A protein surface that mixes hydrocarbon with charge poses a chemical problem: a binder must cover the apolar side chains while compensating any polar groups it cuts off from water. This site on a DUF4892 domain-containing protein from Sphingomonas was such a surface, formed from strands, loops and a helical segment. The binder was a 120-residue nanobody. All structures and binding outcomes described here were computed, and none was measured.

Target sequence: MVLTLAAAALLNAAAAQSLISTDQLPNLFIAACFDGSVRMSGGDATPIPFSELPAALRRRLGSPSAAKVWKLRGGDPSYLYLLDYAGRSNPKICGVAAENMALRSASAVVETRLYGRPASAELAKSTEWLNVAQGYKALATRAGGYTILQVNWLAPKLAEVPQTQ

Starting nanobody: QVQLQESGGGLVQAGGSLRLSCAASGSTGPIFAVGWYRQAPGKQRELVAAIITGRPPEYANSVKGRFTISRDNAANTVYLQMNSLKPEDTAVYYCNVLQDVNEFIVFAYWGQGTQVTVSS

Here is the predicted structure of the unmutated complex.
């Protein structure tokens, strides 16, 4: 029995998923957290409960009332998470965390893809992108052995009416 | 948890002035940003003015030079002074407060809104 090159290429589709390689994680962060254009299938990521997220991340994320978490397929431990919190104006958090994502290069990609505060020298380098008009605070930081790209959605986007279902 | 109470809205003739107030109570953490938004019927909610701690106030282009946001930290109150009002300023005005829980979690609180109506 002989596997064809086409069959081997299809079997390697998960290995060819460049969006989960470490250098593509900042692009995944924008696509998943800002554009809403990424669908997580079983081939790209494994859903896990919030309790299986590394403890170093969980300590910083507190106790969300609802969570969707995926362990991403790739060479390095990396995660995508969507979190809701009860009892307050229900902030929504979307983030990507990885052990070996380089903070400076990830911050540069995010800054280029976002216009939170691109002109401010104090914020130009990587730690926060605050856009009160669009209602978000995004950050890039290193904590607990992970590089973290995250956005807090703080207000409805300008394109939405506040009372939408 | 933070509760916001807006006041100072009403009916005013074009060219007039109003001062909106937003009193915050029940705060359990530092407030790093406050703002005013407005929504006219059939329109999207838009930013009017905001203060981010440590930065100059920000304003929508349509209100620059006419509106002034200010904050009294001792009273936990945010103000919006609205001068030279126009019929286009007619909207429900909402107060917004952003509170850091920690470096990763920010809660956003909204008031119930106060109506401003500017007659021609």
């Amino acid at each position: 029995m002989v596997l064809t090159l086409a069959a081997a290429a299809l079997l390697n589709a998960a290995a060819a998923q460049s969006l989960i390689s470490t250098d593509q994680l900042p692009n995944l962060f924008i696509a998943a957290c800002f554009d809403g254009s990424v669908r997580m299938s079983g081939g790209d990521a494994t859903p896990i409960p919030f309790s299986e997220l590394p403890a170093a991340l969980r300590r910083r994320l507190g106790s969300p009332s609802a969570a969707k978490v995926w362990k991403l397929r790739g060479g390095d431990p990396s995660y995508l998470y969507l979190l809701d919190y009860a009892g307050r104006s229900n902030p929504k958090i979307c983030g990507v965390a990885a052990e070996n994502m380089a903070l400076r290069s990830a911050s540069a990609v995010v800054e280029t893809r976002l216009y939170g505060r691109p002109a401010s020298a104090e914020l130009a380098k990587s730690t926060e992108w605050l856009n009160v008009a669009q209602g978000y605070k995004a950050l890039a930081t290193r904590a607990g052995g992970y590089t973290i790209l995250q956005v807090n959605w703080l207000a409805p986007k300008l394109a939405e009416v506040p009372q939408t279902q | 948890q933070v509760q916001l109470q807006e006041s100072g809205g009403g009916l005013v003739q074009a060219g007039g002035s109003l001062r909106l107030s937003c009193a915050a109570s029940g705060s359990t953490g530092p407030i790093f940003a406050v703002g005013w938004y407005r929504q006219a019927p059939g329109k999207q909610r838009e930013l009017v003015a905001a203060i981010i701690t440590g930065r100059p106030p920000e304003y929508a282009n349509s209100v620059k030079g006419r509106f002034t946001i200010s904050r009294d930290n001792a009273a936990n109150t945010v103000y919006l002074q609205m001068n030279s009002l126009k019929p286009e300023d007619t909207a429900v005005y909402y107060c917004n407060v952003l509170q850091d829980v920690n470096e990763f979690i920010v809660f956003a609180y909204w008031g119930q809104g106060t109506q401003v109506t500017v007659s021609s």

Residues are numbered sequentially along each chain, without an antibody numbering scheme. All mutations were in the nanobody, and each trial was built on and compared with the best design so far.

## Trial 1: Y109D

Tyr109 in CDR3 only grazed the target's loop residue Ser89. With aspartate there, predicted affinity decreased, and the starting design was kept. The variant could not be placed reliably on the target, so its contacts offered no explanation.

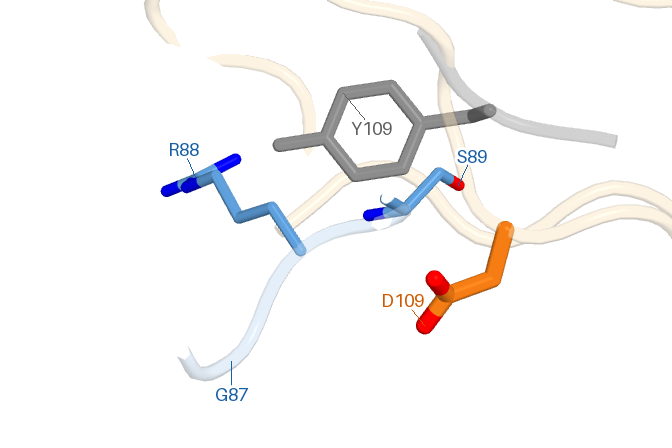
Y109D laid onto the earlier design's pose near target Gly87, Arg88 and Ser89, with the old side chain gray, the new one orange and target residues blue. Throughout, dashed lines are the polar contacts of just the one model drawn; the discussion ignores those that don't recur across predictions.

## Trial 2: F104L and V106T

In CDR3, Phe104 lay against target Arg60, Thr141, Ala143 and Ile148, while Val106 touched target Asn152 and Leu154. The calculation favored the double mutation, which was carried forward. Leu104 contacted target Arg60, Leu61 and Ile148 and preserved the backbone hydrogen bonds to Gln150 and Asn152. Thr106 kept valine's contacts and added a hydrogen bond to target Lys137. A better aliphatic fit or the new hydroxyl could have helped, but their effects were not separated.

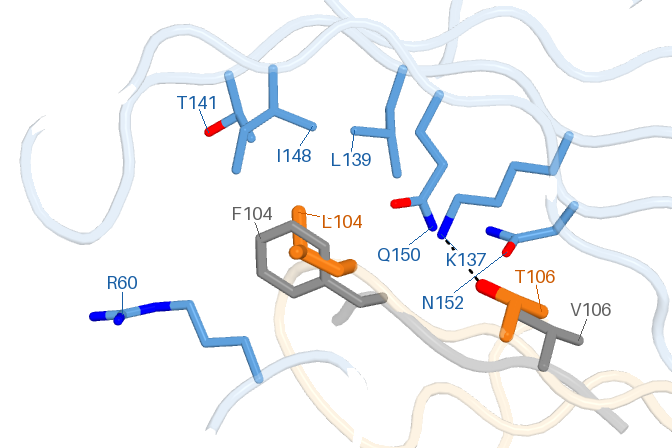
F104L and V106T with target Arg60, Lys137, Ile148, Gln150 and Asn152.

## Trial 3: A108V

Ala108 in CDR3 rested on target Leu154. Enlarging it to valine left predicted affinity about the same, and alanine stayed. Val108 still touched Leu154 and formed a main-chain hydrogen bond with target Ser89, while the nanobody's Thr106 lost its packing against target Lys137. These changes may have offset each other.

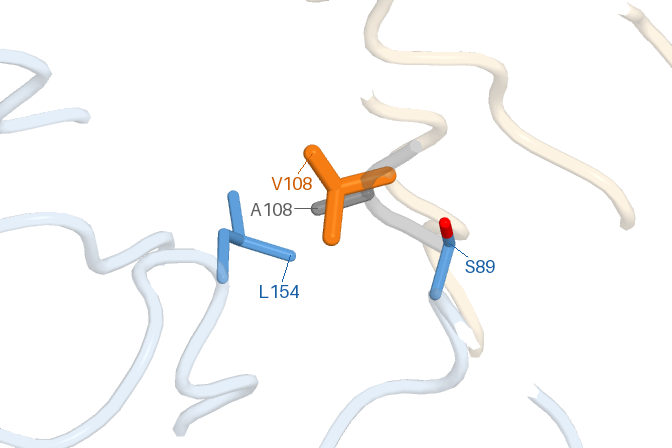
A108V with target Ser89 and Leu154.

## Trial 4: F107T

The ring of Phe107 in CDR3 lay against target Tyr85 and Pro91. The modelled interaction got stronger with threonine, and this became the best design so far. Thr107 touched target Asn90 instead, the nanobody's Ile105 reached Pro91, and its Ala108 gained a main-chain hydrogen bond with target Ser89. Removing the ring may have let CDR3 settle against this loop, although the nanobody's Thr106 and Trp110 lost hydrogen bonds.

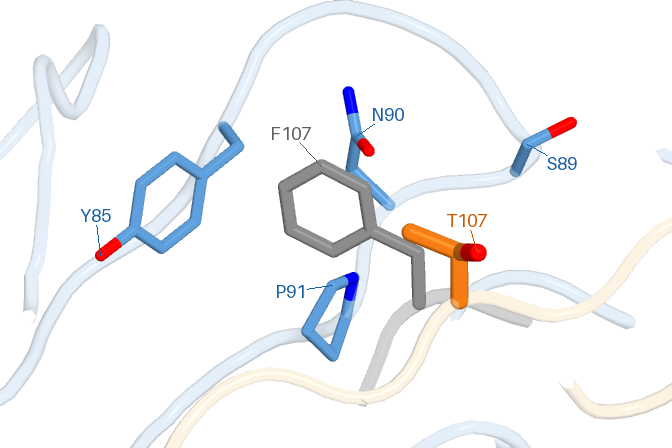
F107T with target Tyr85, Ser89, Asn90 and Pro91.

## Trial 5: E103S and L104D

Glu103 in CDR3 formed a salt bridge with target Arg60, and Leu104 sat among target Arg60, Leu61 and Ile148. Predicted affinity fell sharply with this pair, which was discarded. Ser103 hydrogen-bonded to Arg60 and Asp104 took over the salt bridge, but the contacts with Leu61 and Ile148 disappeared. Placing a carboxylate in a partly apolar niche was probably costly, though the serine may also have contributed.

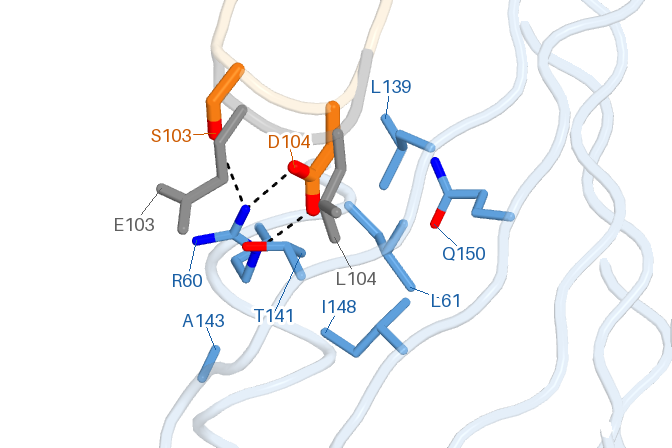
E103S and L104D with target Arg60, Leu61, Ile148 and Gln150.

## Trial 6: F32I

Phe32 in CDR1 leaned on the target's strand residues Leu130 and Lys137. Isoleucine increased predicted affinity and was adopted. It touched the same partners, so the contacts did not explain the gain. A compact, branched side chain may simply have fitted better between the leucine and the lysine's hydrocarbon stem.

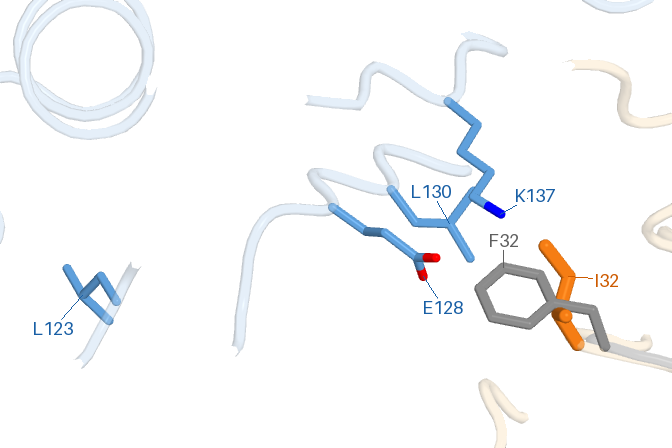
F32I with target Leu123, Glu128, Leu130 and Lys137.

## Trial 7: D100R

Asp100 in CDR3 made a salt bridge with target Lys137 while lying near the like-charged Glu128. Reversing its charge made little difference to the modelled interaction, and aspartate was retained. Arg100 paired with Glu128 and now faced the like charge of Lys137. With both signs on offer, the mutation apparently exchanged one balance of attraction and repulsion for another.

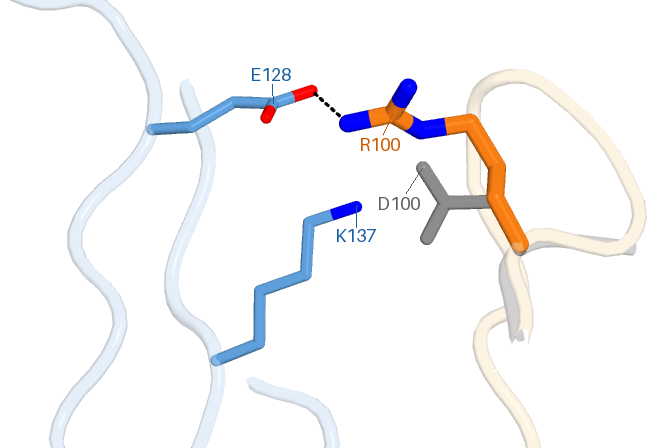
D100R with target Glu128 and Lys137.

## Trial 8: D100W

The same Asp100, paired with target Lys137 and close to Glu128, was next replaced by tryptophan. The calculation strongly disfavored this mutation, and it was dropped. The indole lay against both charged residues without a salt bridge, and the nanobody's Ile32 lost target Leu130. Since arginine had been tolerated, the likely problem was covering these charges with a rigid, neutral ring.

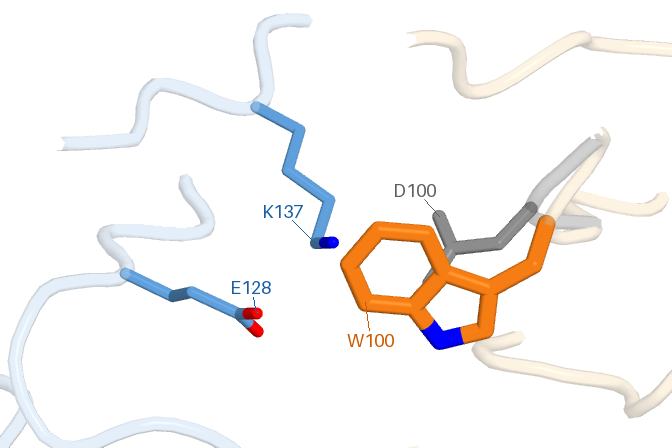
D100W with target Glu128 and Lys137.

## Trial 9: I105S and Y109M

In CDR3, Ile105 nestled among target Leu61, Tyr85, Pro91 and Ile93, and Tyr109 now rested on target Ser89. The modelled interaction got weaker, so neither mutation was kept. Met109 maintained the Ser89 contact, but Ser105 only brushed target Arg60, Ile93 and Asn152. Vacating the hydrophobic cluster was a plausible cause, although losing the tyrosine could also have mattered.

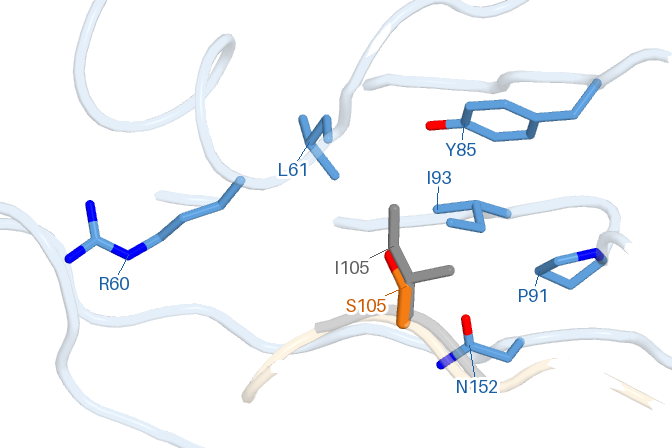
I105S with target Leu61, Tyr85, Pro91 and Ile93.

## Trial 10: T107M

The nanobody's Thr107 touched target Ser89 and Asn90. Methionine was neither favored nor disfavored by the calculation, and threonine remained. Met107 met the same loop residues, suggesting that the hydroxyl was dispensable and that a longer, flexible chain could be accommodated.

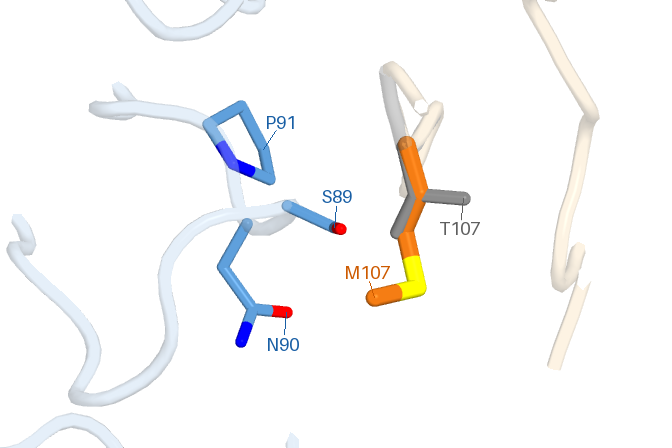
T107M with target Ser89, Asn90 and Pro91.

## Trial 11: I52L

Ile52 in CDR2 covered target Leu130 and Val132. Predicted affinity was essentially unchanged with leucine, which was not adopted. Leu52 retained both contacts, so this apolar patch seemed indifferent to where the side chain branched.

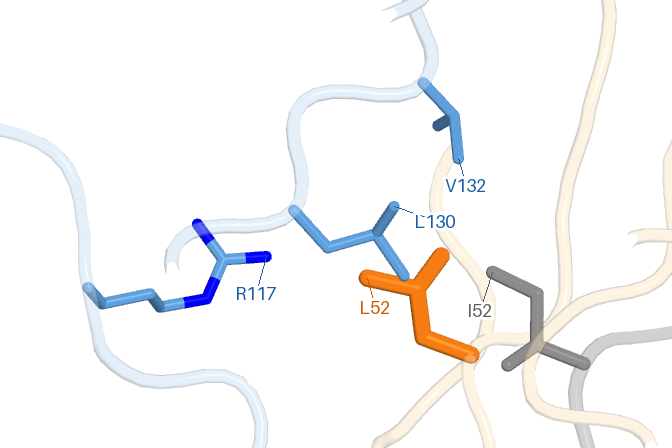
I52L with target Arg117, Leu130 and Val132.

## Trial 12: L104Y and I105V

The nanobody's Leu104 contacted target Arg60, Leu61 and Ile148, while its Ile105 contacted Leu61, Tyr85, Pro91 and Ile93. Changing both caused a large decrease in predicted affinity, and the pair was rejected. Tyr104 hydrogen-bonded to Arg60 and reached target Thr141, but Val105 held only Ile93, and neither touched Leu61. Framework residues Arg45 and Trp110 also lost target Leu158. The larger ring, the shorter neighbor or both may have spoiled the hydrophobic fit.

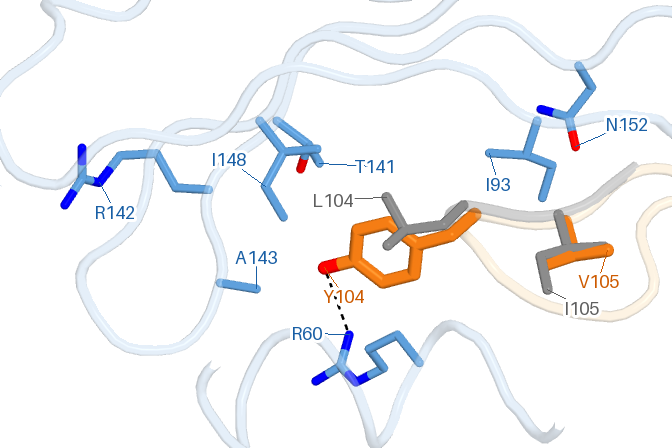
L104Y and I105V with target Arg60, Ile93, Thr141 and Ile148.

## Trial 13: T106L and Y109S

The nanobody's Thr106 sat against target Lys137, Asn152 and Leu154, and its Tyr109 against target Ser89. This combination was disfavored by the calculation and set aside. Leu106 lost Leu154, and Ser109 scarcely reached Ser89. Leucine may have suited the space less well than a small, beta-branched residue, but removal of the tyrosine ring was an equally possible cause.

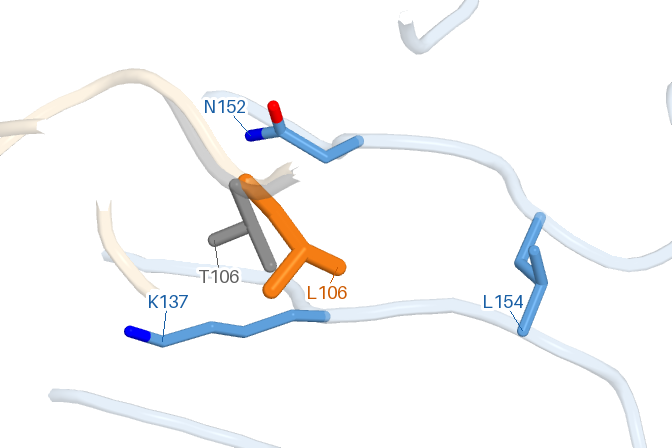
T106L with target Lys137, Asn152 and Leu154.

## Trial 14: T106D

Here the nanobody's Thr106, in contact with target Lys137, Asn152 and Leu154, was changed alone. Aspartate weakened the modelled interaction and was not kept. It formed a salt bridge with Lys137 and a hydrogen bond to Asn152, but lost Leu154, while the nanobody's Ile32 lost target Leu130 and Lys137. The ion pair probably could not repay the lost packing and the cost of dehydrating a carboxylate.

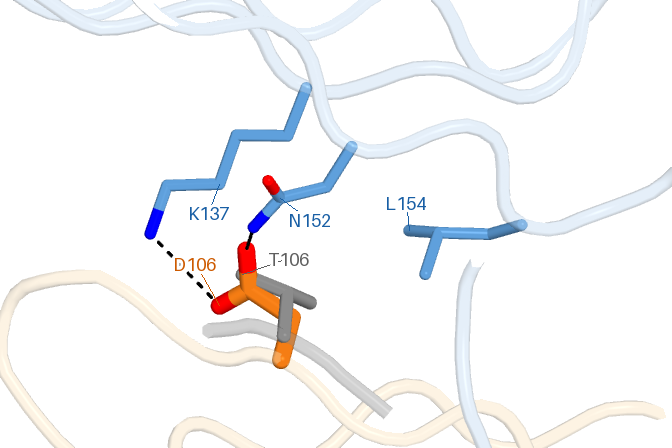
T106D with target Lys137, Asn152 and Leu154.

## Trial 15: E103Y and A108Q

The nanobody's Glu103 was paired with target Arg60, while its Ala108 touched target Leu154 and hydrogen-bonded through its backbone to Ser89. Predicted affinity decreased, leaving the best design so far in place. Gln108 preserved those contacts and added a hydrogen bond to the Leu154 backbone, whereas Tyr103 abandoned Arg60 and only skimmed target Lys137 and Leu139. The missing salt bridge was a likely, though unisolated, cause.

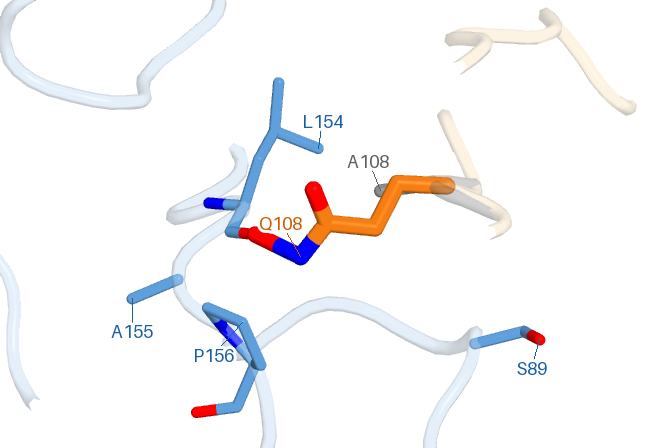
A108Q with target Ser89, Leu154, Ala155 and Pro156.

## Trial 16: T107K

The nanobody's Thr107, beside target Ser89 and Asn90, was changed to lysine. The modelled interaction stayed about as strong, and threonine was again retained. Lys107 kept only Ser89 and gained no salt bridge. As with methionine, flexibility may have let it fit where phenylalanine had been less favorable.

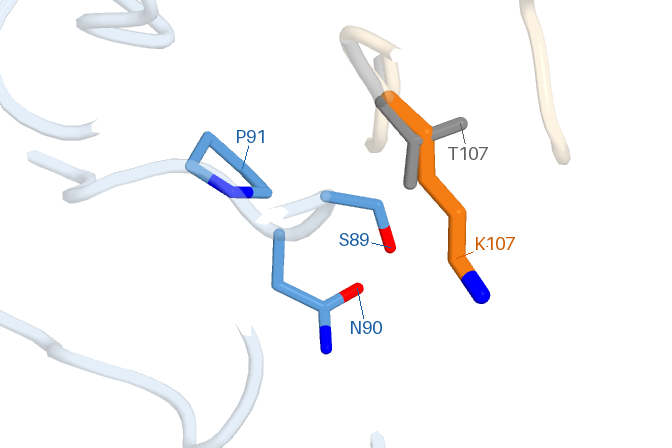
T107K with target Ser89, Asn90 and Pro91.

## Trial 17: P57N

Pro57 in CDR2 had no persistent contact with the target. Asparagine left predicted affinity much as it was and was not carried forward. It too stayed clear of the target. Nearby, the nanobody's Arg55 gained a hydrogen bond to the backbone of target Leu130 while its Ile52 lost that residue, perhaps an even exchange.

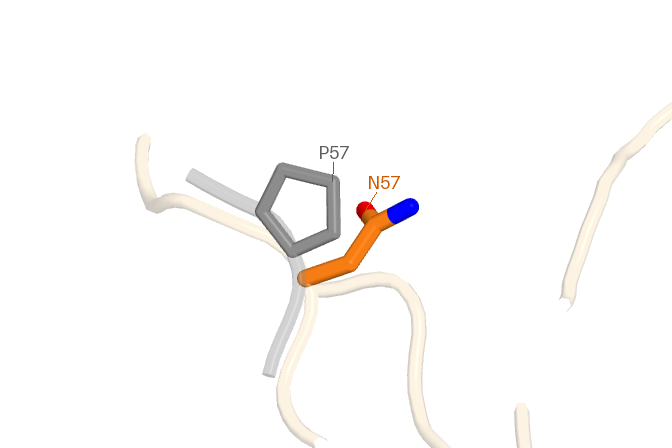
P57N, with no target residue close enough to be drawn.

## Trial 18: L98I and A108V

Leu98 and Ala108 in CDR3 both touched target Leu154, and the Ala108 backbone bonded to target Ser89. Predicted affinity increased, and both mutations were kept. Ile98 stayed on Leu154, and Val108 extended to target Ala155 while holding Leu154 and a main-chain bond with Ser89. Fuller packing around this loop may have helped. A108V alone had been neutral in an earlier design, so the gain could have come from L98I, the pairing or the changed background.

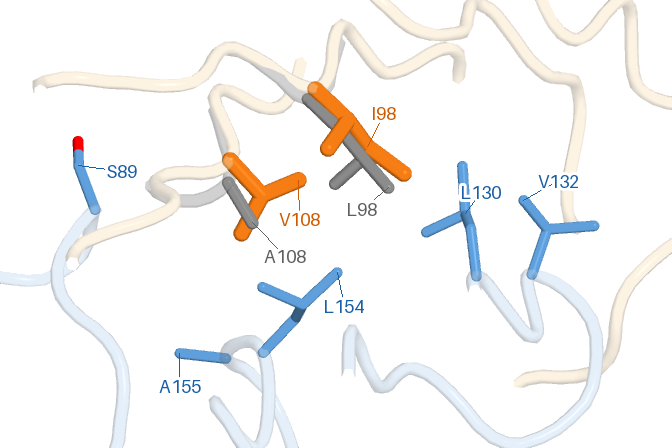
L98I and A108V with target Ser89, Leu130, Val132, Leu154 and Ala155.

## The resulting design

The best design overall carried F32I, L98I, F104L, V106T, F107T and A108V. The calculation favored it by a wide margin over the starting nanobody, and its interface was predicted with confidence.

Final nanobody: QVQLQESGGGLVQAGGSLRLSCAASGSTGPIIAVGWYRQAPGKQRELVAAIITGRPPEYANSVKGRFTISRDNAANTVYLQMNSLKPEDTAVYYCNVIQDVNELITTVYWGQGTQVTVSS

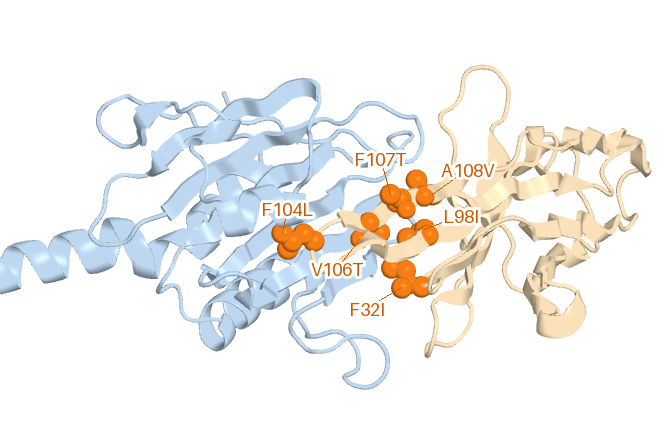
The whole final complex, with the target pale blue, the nanobody pale orange and the side chains that differ from the start as orange spheres.

## What the predictions favored

CDR3 carried most of the modelled interface. The predictions favored aliphatic residues on the target's apolar patches: nanobody Leu104 against target Leu61 and Ile148, Ile105 against target Leu61, Tyr85 and Pro91, and Ile98 with Val108 around target Leu154. Outside CDR3, isoleucine at nanobody position 32 and isoleucine or leucine at 52 covered target Leu130 and its neighbors. CDR3 backbone hydrogen bonds to target Ser89, Gln150 and Asn152 completed this packing.

Among the nanobody's polar positions, the favored designs had a charge of either sign at 100, glutamate at 103 facing target Arg60, and threonine at 106. Position 107 accepted threonine, methionine or lysine.

The calculations argued against aromatic rings at nanobody positions 32, 100 and 107, and against aspartate at 106 or 109. Every variant that replaced Glu103, Leu104, Ile105 or Tyr109 was disfavored, although most of that evidence came from paired mutations. New salt bridges and hydrogen bonds did not raise predicted affinity when they came at the expense of the packing around target Leu61 or Leu154.